# Designing a minibinder against a RelE/StbE family toxin

How can a small protein grip a surface crowded with positive charge? This site on a RelE/StbE family addiction module toxin from Treponema pedis is rich in arginine and lysine, spread over strands and loops among a few hydrophobic and uncharged polar residues. A binder must accommodate all of them while competing with water.

Target sequence: MTVVLTNAAKKNLKALDKTAAKEIIKYLREIERLENPKIKGKSLKGNLSGLWRYRVMNYRILCRILEDKMIIYVIKIGHRKDVYSRIPVQV

Starting binder, 94 residues: SERKRKLNEVVKRMKKVLRGELDEDDVYILIGAYRDEAREKGDYELVEKLKIAAEAVSVIMSPESPRFVRFIAEEEPSFEEMMRELRELKRRHQ

The predicted pose of the binder on its target:
Amino acid sequence: MTVVLTNAAKKNLKALDKTAAKEIIKYLREIERLENPKIKGKSLKGNLSGLWRYRVMNYRILCRILEDKMIIYVIKIGHRKDVYSRIPVQV
Amino acid sequence: SERKRKLNEVVKRMKKVLRGELDEDDVYILIGAYRDEAREKGDYELVEKLKIAAEAVSVIMSPESPRFVRFIAEEEPSFEEMMRELRELKRRHQ
């Protein structure tokens, strides 16, 4: 699977503390190596249905997993207290 | 009021998180949905209060805040009482 960041997610990552950003990048590289990216993280429900969430310390990575394209599309990265508001609706 | 009930509901869910009955992210997700709704309606005071609510959820998940954790777990605080306690905690740590 290939991890692809949206422009919004790239901006999110650049705004984070450098140590946090490095840990998130390391985690995403590990996810790319998995045969099944869904062995980690959790599917979201309700108004966030169709999104997949990974956790890295106090941070969350919101994705759409496009299995037919072998792409993990990261749409938002942020602190757990803020990440679930203003989620981009288009991918 | 509906606003007061929404804010008190968040505090009740914080207690459920502490009891292991609810995942903390389910509370962050609820708060996020409420913030988006409030922002859409132009209720920016509620948006700010819901930001404080998210901060409180983050504090109960911190090993550095045992007094606040006990307050939430052992008392049945209103949102206003929780907010006052959180402000005092932040004052002491400033």
């Amino acid at each position: 699977m290939t991890v692809v960041l949206t422009n919004a997610a790239k901006k999110n990552l650049k705004a984070l503390d450098k140590t946090a950003a490095k840990e998130i990048i390391k985690y995403l590289r590990e996810i790319e190596r998995l045969e099944n990216p869904k062995i980690k993280g959790k599917s979201l429900k309700g108004n966030l249905s169709g999104l997949w969430r990974y956790r890295v310390m106090n941070y969350r990575i919101l994705c759409r997993i496009l299995e037919d394209k072998m792409i993990i599309y990261v749409i938002k990265i942020g602190h757990r207290k803020d990440v679930y508001s203003r989620i981009p609706v288009q991918v | 009021s509906e606003r007061k009930r929404k804010l008190n509901e968040v505090v009740k869910r914080m207690k459920k998180v502490l009891r292991g009955e609810l995942d903390e992210d389910d509370v962050y997700i609820l708060i996020g949905a409420y913030r988006d709704e409030a922002r859409e309606k132009g209720d920016y005071e509620l948006v700010e209060k819901l930001k404080i609510a998210a901060e409180a959820v983050s504090v109960i998940m911190s090993p550095e805040s045992p007094r606040f954790v006990r307050f939430i777990a052992e008392e049945e605080p209103s949102f206003e009482e929780m907010m006052r306690e959180l402000r005092e905690l932040k004052r002491r740590h400033q």

All structures here are computed, as is every verdict on whether a change helps, harms or leaves binding alone; nothing is measured. Each round is compared with the parent sequence, the best design so far. Changes come in pairs, so neither can take sole credit or blame. Residues belong to the binder unless marked as the target's.

## Round 1: D36→R and R39→K

What does more positive charge on helix 2 do? The design ranks far worse. D36 hydrogen-bonds to target S85 and the backbone of target R86, whereas R36 reaches the backbone of target Y84. K39 loses the arginine's hydrogen bond to target S85 and stays near target R86, so repulsion probably grows.

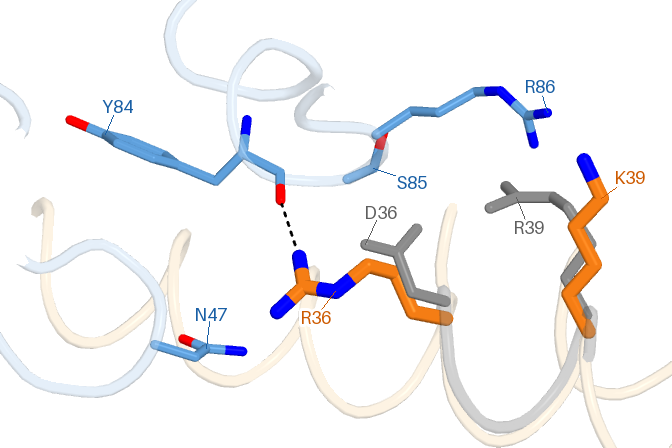
D36→R and R39→K near target S85 and R86, with old side chains gray, new ones orange and target residues blue. Dashes in these pictures mark polar contacts in a single prediction; the discussion ignores those that don't recur across predictions.

## Round 2: A33→Q and D36→N

How do two amides fare on helix 2? They are predicted to weaken binding. Q33, like alanine, only grazes target N47, and N36 keeps the aspartate's hydrogen bonds. The contacts offer no explanation, though losing negative charge near target R86 may matter.

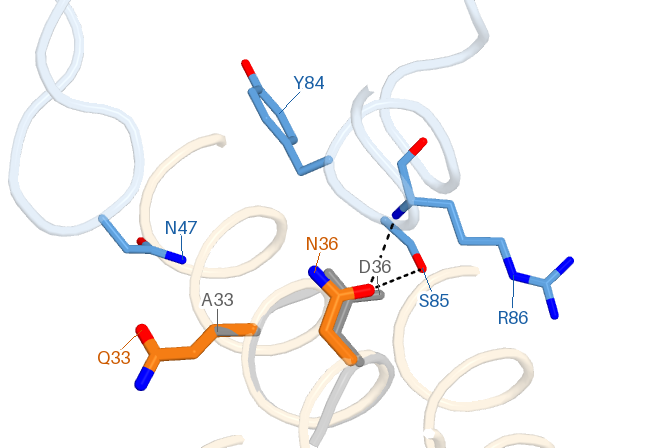
A33→Q and D36→N with target N47, S85 and R86.

## Round 3: D36→R and R39→E

What if these positions exchange charges? The variant underperforms badly in silico. R36 again gives up the aspartate's hydrogen bonds, and E39 finds no lasting partner. Arginine at 36 is the common suspect with round 1.

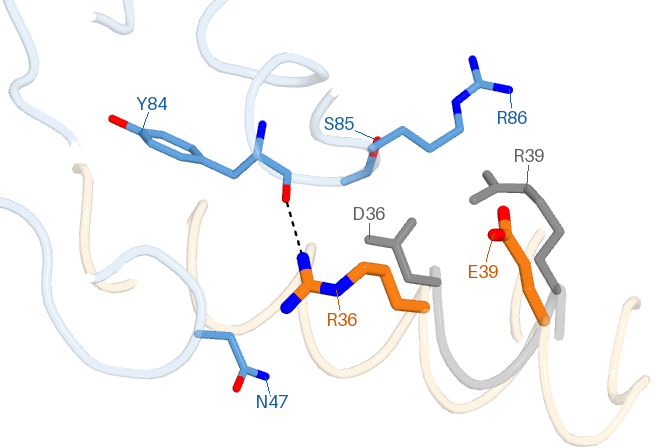
D36→R and R39→E near target S85 and R86.

## Round 4: D23→Y and I29→Y

How does the interface respond to two tyrosines? Binding is predicted to weaken sharply, with no reliable placement of the binder. In the parent sequence, loop residue D23 pairs with target R55, and I29 on helix 2 rests against target L48 and Y84, where a ring may be too bulky.

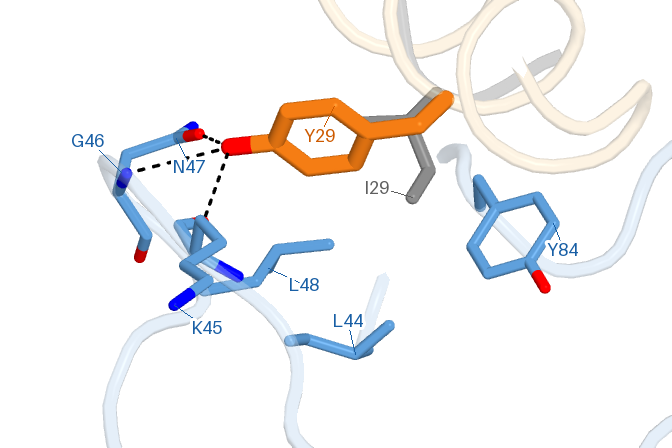
I29→Y beside target L48 and Y84.

## Round 5: R35→E and R39→I

What follows from replacing two arginines on helix 2? The ranking is essentially unchanged, and the parent sequence stays. E35 trades a salt bridge with target D82 for packing on target S85. I39 still lies against target R86, and relief from repulsion may offset the lost polar contacts.

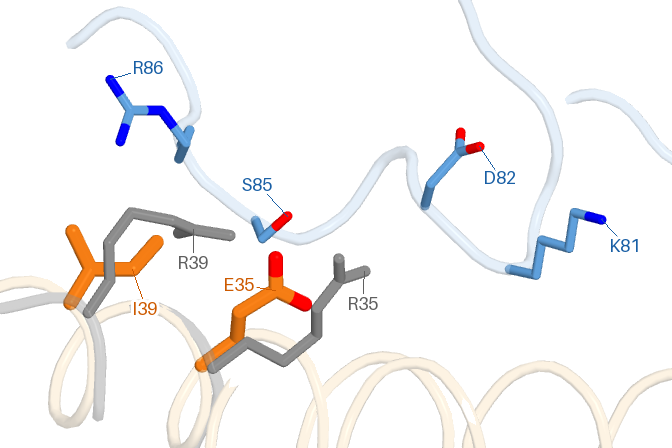
R35→E and R39→I near target D82, S85 and R86.

## Round 6: I29→T and G32→E

How do polar side chains fare midway along helix 2? They are predicted to impair binding severely. T29 still touches target L48 and Y84. Glycine hardly meets target Y84 and S85, but E32 presses on both and hydrogen-bonds to the serine. R35 loses its salt bridge and D36 its hydrogen bonds, suggesting that E32 displaces its neighbors.

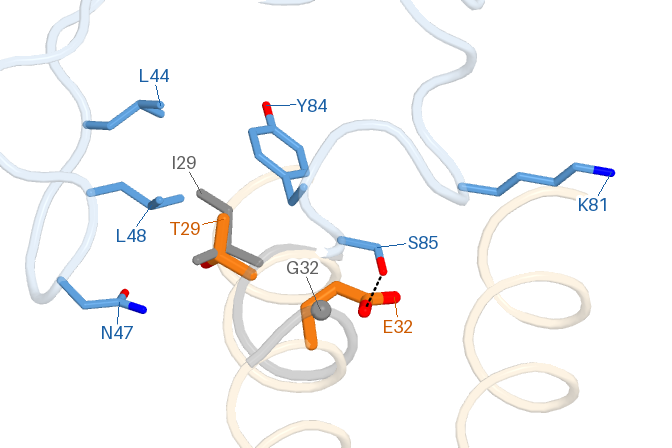
I29→T and G32→E with target L48, Y84 and S85.

## Round 7: D23→E and Y28→F

What comes of lengthening the loop acid and removing a hydroxyl on helix 2? This design ranks better and becomes the parent sequence. F28 preserves the packing on target R80, K81 and Y84, so the tyrosine's hydrogen bond to target R80 appears dispensable. Position 23 switches its salt bridge from target R55 to R53, while E24 replaces D25 as a partner of target R55.

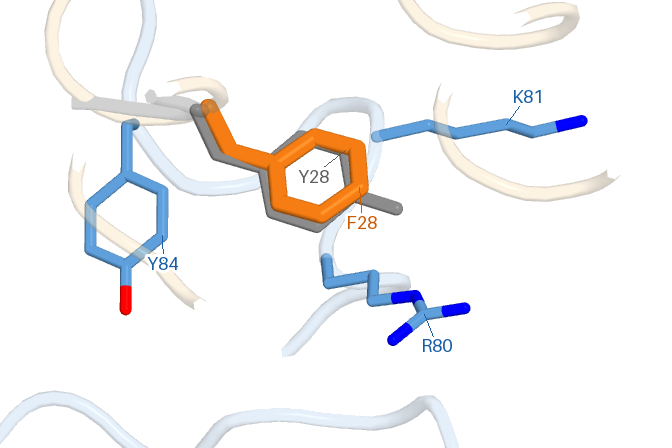
Y28→F against target R80, K81 and Y84.

## Round 8: E23→L and G32→P

What do leucine in the loop and proline in helix 2 do? The variant ranks far worse, and its modelled position is uncertain. Leucine cannot form the salt bridge to target R53, and proline may distort the helix beside target Y84 and S85.

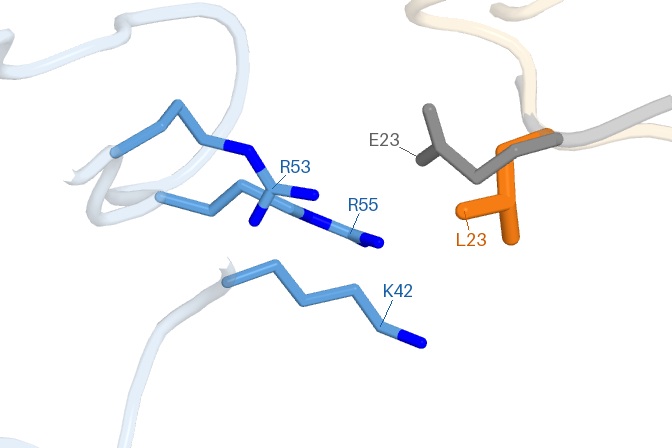
E23→L near target K42, R53 and R55.

## Round 9: E23→D and E76→D

Does the length of these loop acids matter? Predicted binding holds steady, so the parent sequence remains. D23 keeps target R53 and adds target K42, while neither acid at 76 makes a stable contact. Either length seems acceptable at 23.

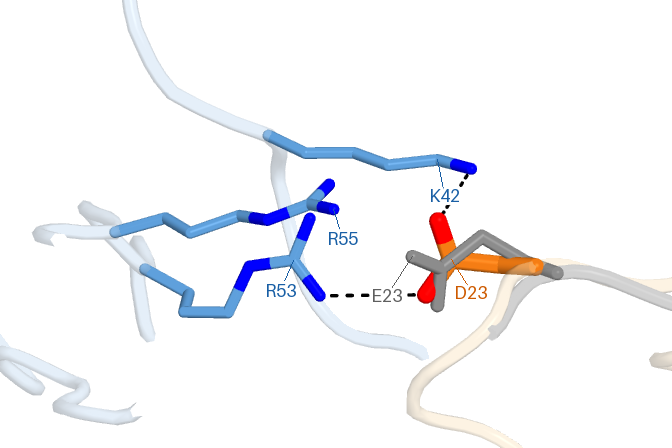
E23→D with target K42, R53 and R55.

## Round 10: R39→Q and A54→I

How do an amide on helix 2 and extra bulk on helix 3 fare? The pair underperforms in silico. Q39 loses the arginine's contacts with target S85 and R86. I54 packs on target K81 as alanine does, but S58 loses a backbone hydrogen bond to target R80, perhaps through crowding.

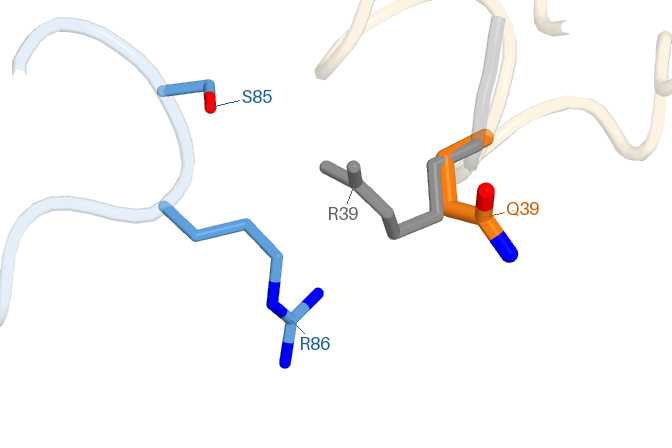
R39→Q near target S85 and R86.

## Round 11: K51→H and A54→D

What happens when helix 3 becomes less positive here? The design is predicted to bind much more weakly. K51 has no steady partner, and H51 merely brushes target D82. D54 touches target K81 without forming a salt bridge, while E55 loses that lysine and both D36 and R39 lose hydrogen bonds to target S85. An acid here may be poorly placed to pair.

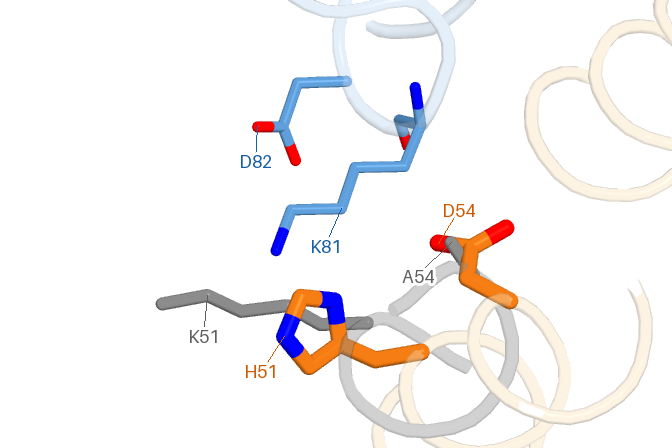
K51→H and A54→D beside target K81 and D82.

## Round 12: D36→A and A54→I

What if both positions are nonpolar? The result ranks far worse, with no trustworthy model of the complex. Alanine cannot supply the side-chain hydrogen bonds to target S85 and R86, and isoleucine may again crowd target K81.

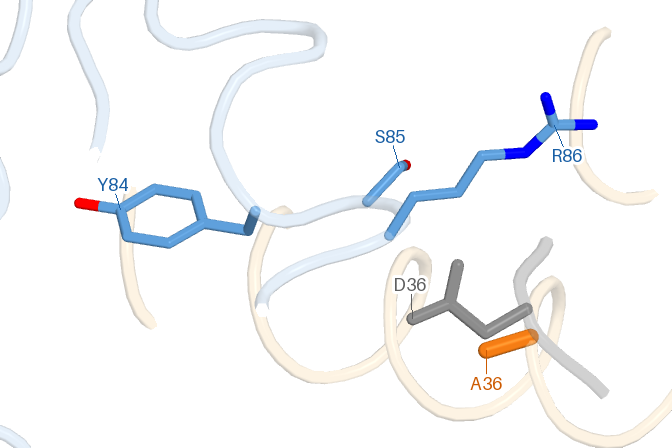
D36→A near target Y84, S85 and R86.

## Round 13: D25→E and F28→I

How sensitive is the start of helix 2 to shape? These changes are predicted to impair binding greatly, leaving the docking uncertain. D25 bridges target R53 and R60 and hydrogen-bonds to target Y84, an arrangement a longer acid may overshoot. Isoleucine lacks the flat face that F28 lays against target R80, K81 and Y84.

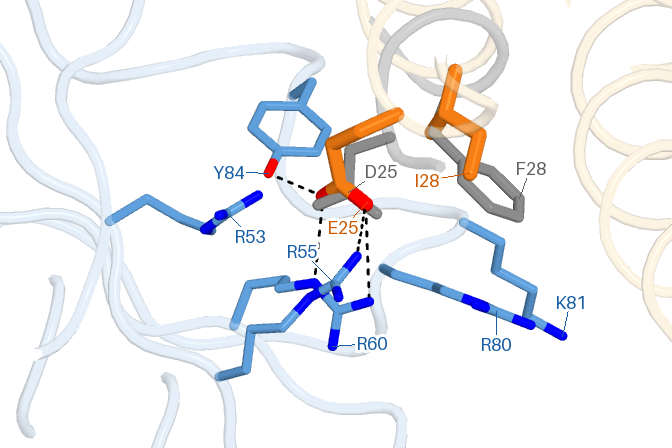
D25→E and F28→I among target R53, R60, R80, K81 and Y84.

## Round 14: E55→D and S58→D

What do two aspartates on helix 3 bring? They are predicted to strengthen binding and are carried forward. D55 turns simple packing on target K81 into a salt bridge. D58 keeps the backbone hydrogen bond to target R80, adds a salt bridge to it and packs on target K81. This pairing plausibly outweighs the hydrogen bonds to target S85 that D36 and R39 lose.

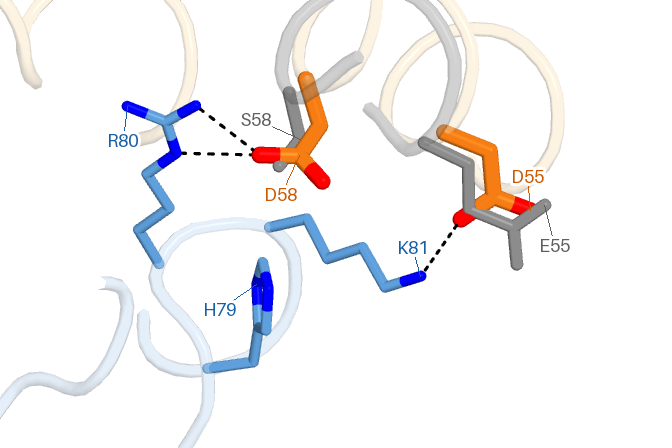
E55→D and S58→D facing target R80 and K81.

## Round 15: E23→D and D25→Y

How does a shorter loop acid combine with a ring at 25? The variant ranks far worse. Both positions lose their salt bridges, Y25 only skims the target, and E24 lets go of target R60 and R80. Since E23→D is tolerated in round 9, tyrosine is the likelier cause.

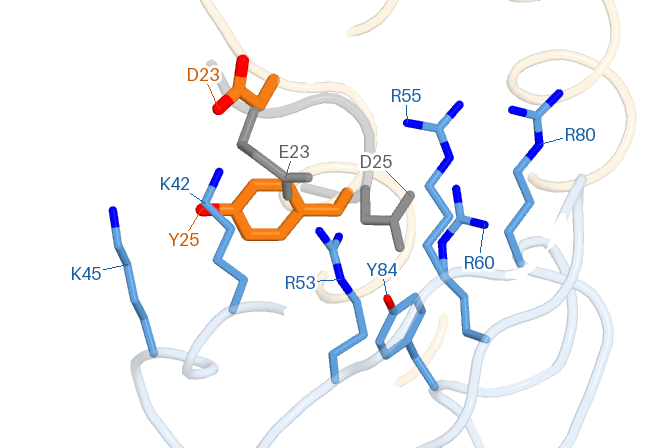
E23→D and D25→Y near target K42, R53, R60 and Y84.

## Round 16: A33→E and P66→I

What about an acid on helix 2 and a proline replaced in helix 4? This design outperforms the parent sequence in silico and takes its place. E33, like alanine, only grazes target N47 and Y84, and neither residue at 66 holds a contact. E23 gains target K42, while E24 loses target R55 and R60. These contacts do not explain the gain; long-range attraction or a steadier helix might.

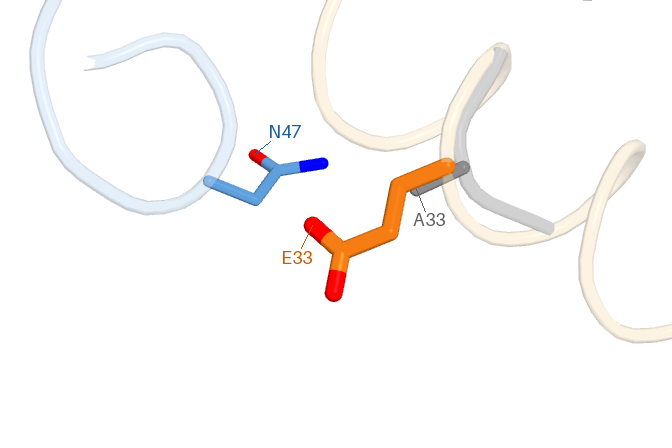
A33→E beside target N47.

## Round 17: E23→Q and D55→E

What does neutralizing the loop acid and lengthening one on helix 3 do? The design ranks about level, leaving the parent sequence in place. Q23 loses salt bridges to target K42 and R53, and E55 loses its bridge to target K81, which A54 now packs against. Those bridges appear individually dispensable.

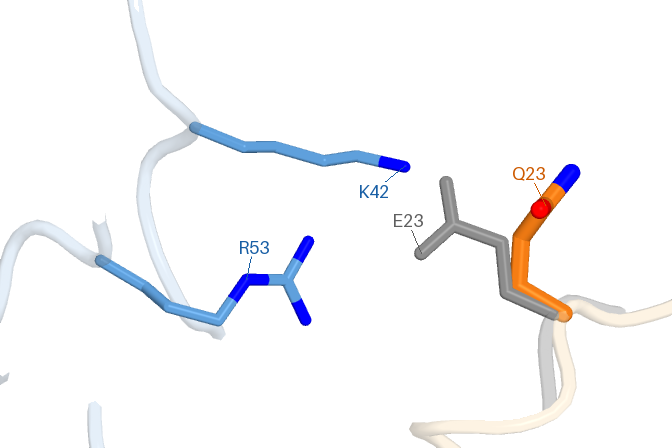
E23→Q near target K42 and R53.

## What the target wants

The best design comes from round 16 and carries D23→E, Y28→F, A33→E, E55→D, S58→D and P66→I. It ranks far better than the start, with a confidently predicted interface.

Final binder: SERKRKLNEVVKRMKKVLRGELEEDDVFILIGEYRDEAREKGDYELVEKLKIAADAVDVIMSPESIRFVRFIAEEEPSFEEMMRELRELKRRHQ

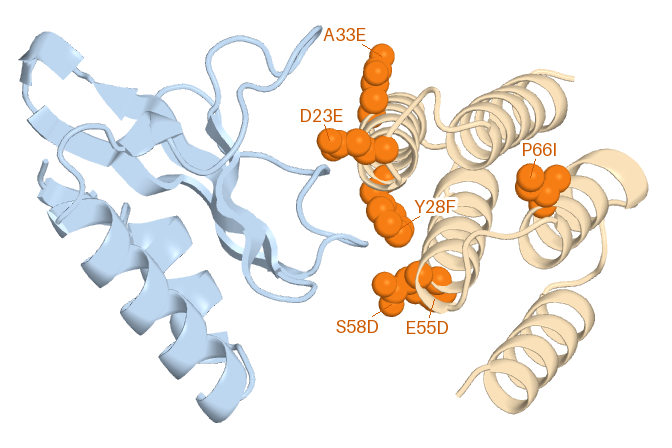
The final complex, with the target pale blue, the binder pale orange and changed side chains as orange spheres.

The predictions favor well-placed acids around a hydrophobic center. D25 meets target R53, R60 and Y84, E24 and D58 pair with target R80, and D36 holds the backbone of target R86. Between them, aromatic F28 lies against target R80, K81 and Y84, and aliphatic I29 against target L48 and Y84. Acids at 23 and 55 add salt bridges but seem more forgiving, as do the arginines at 35 and 39.

With the caution that every change has a partner, the predictions favor keeping G32 and A54 small. They argue against replacing D25 or D36, especially with tyrosine at 25 or arginine at 36, and against losing the ring at 28 or the isoleucine at 29. Negative charge appears to help only where there is room for it.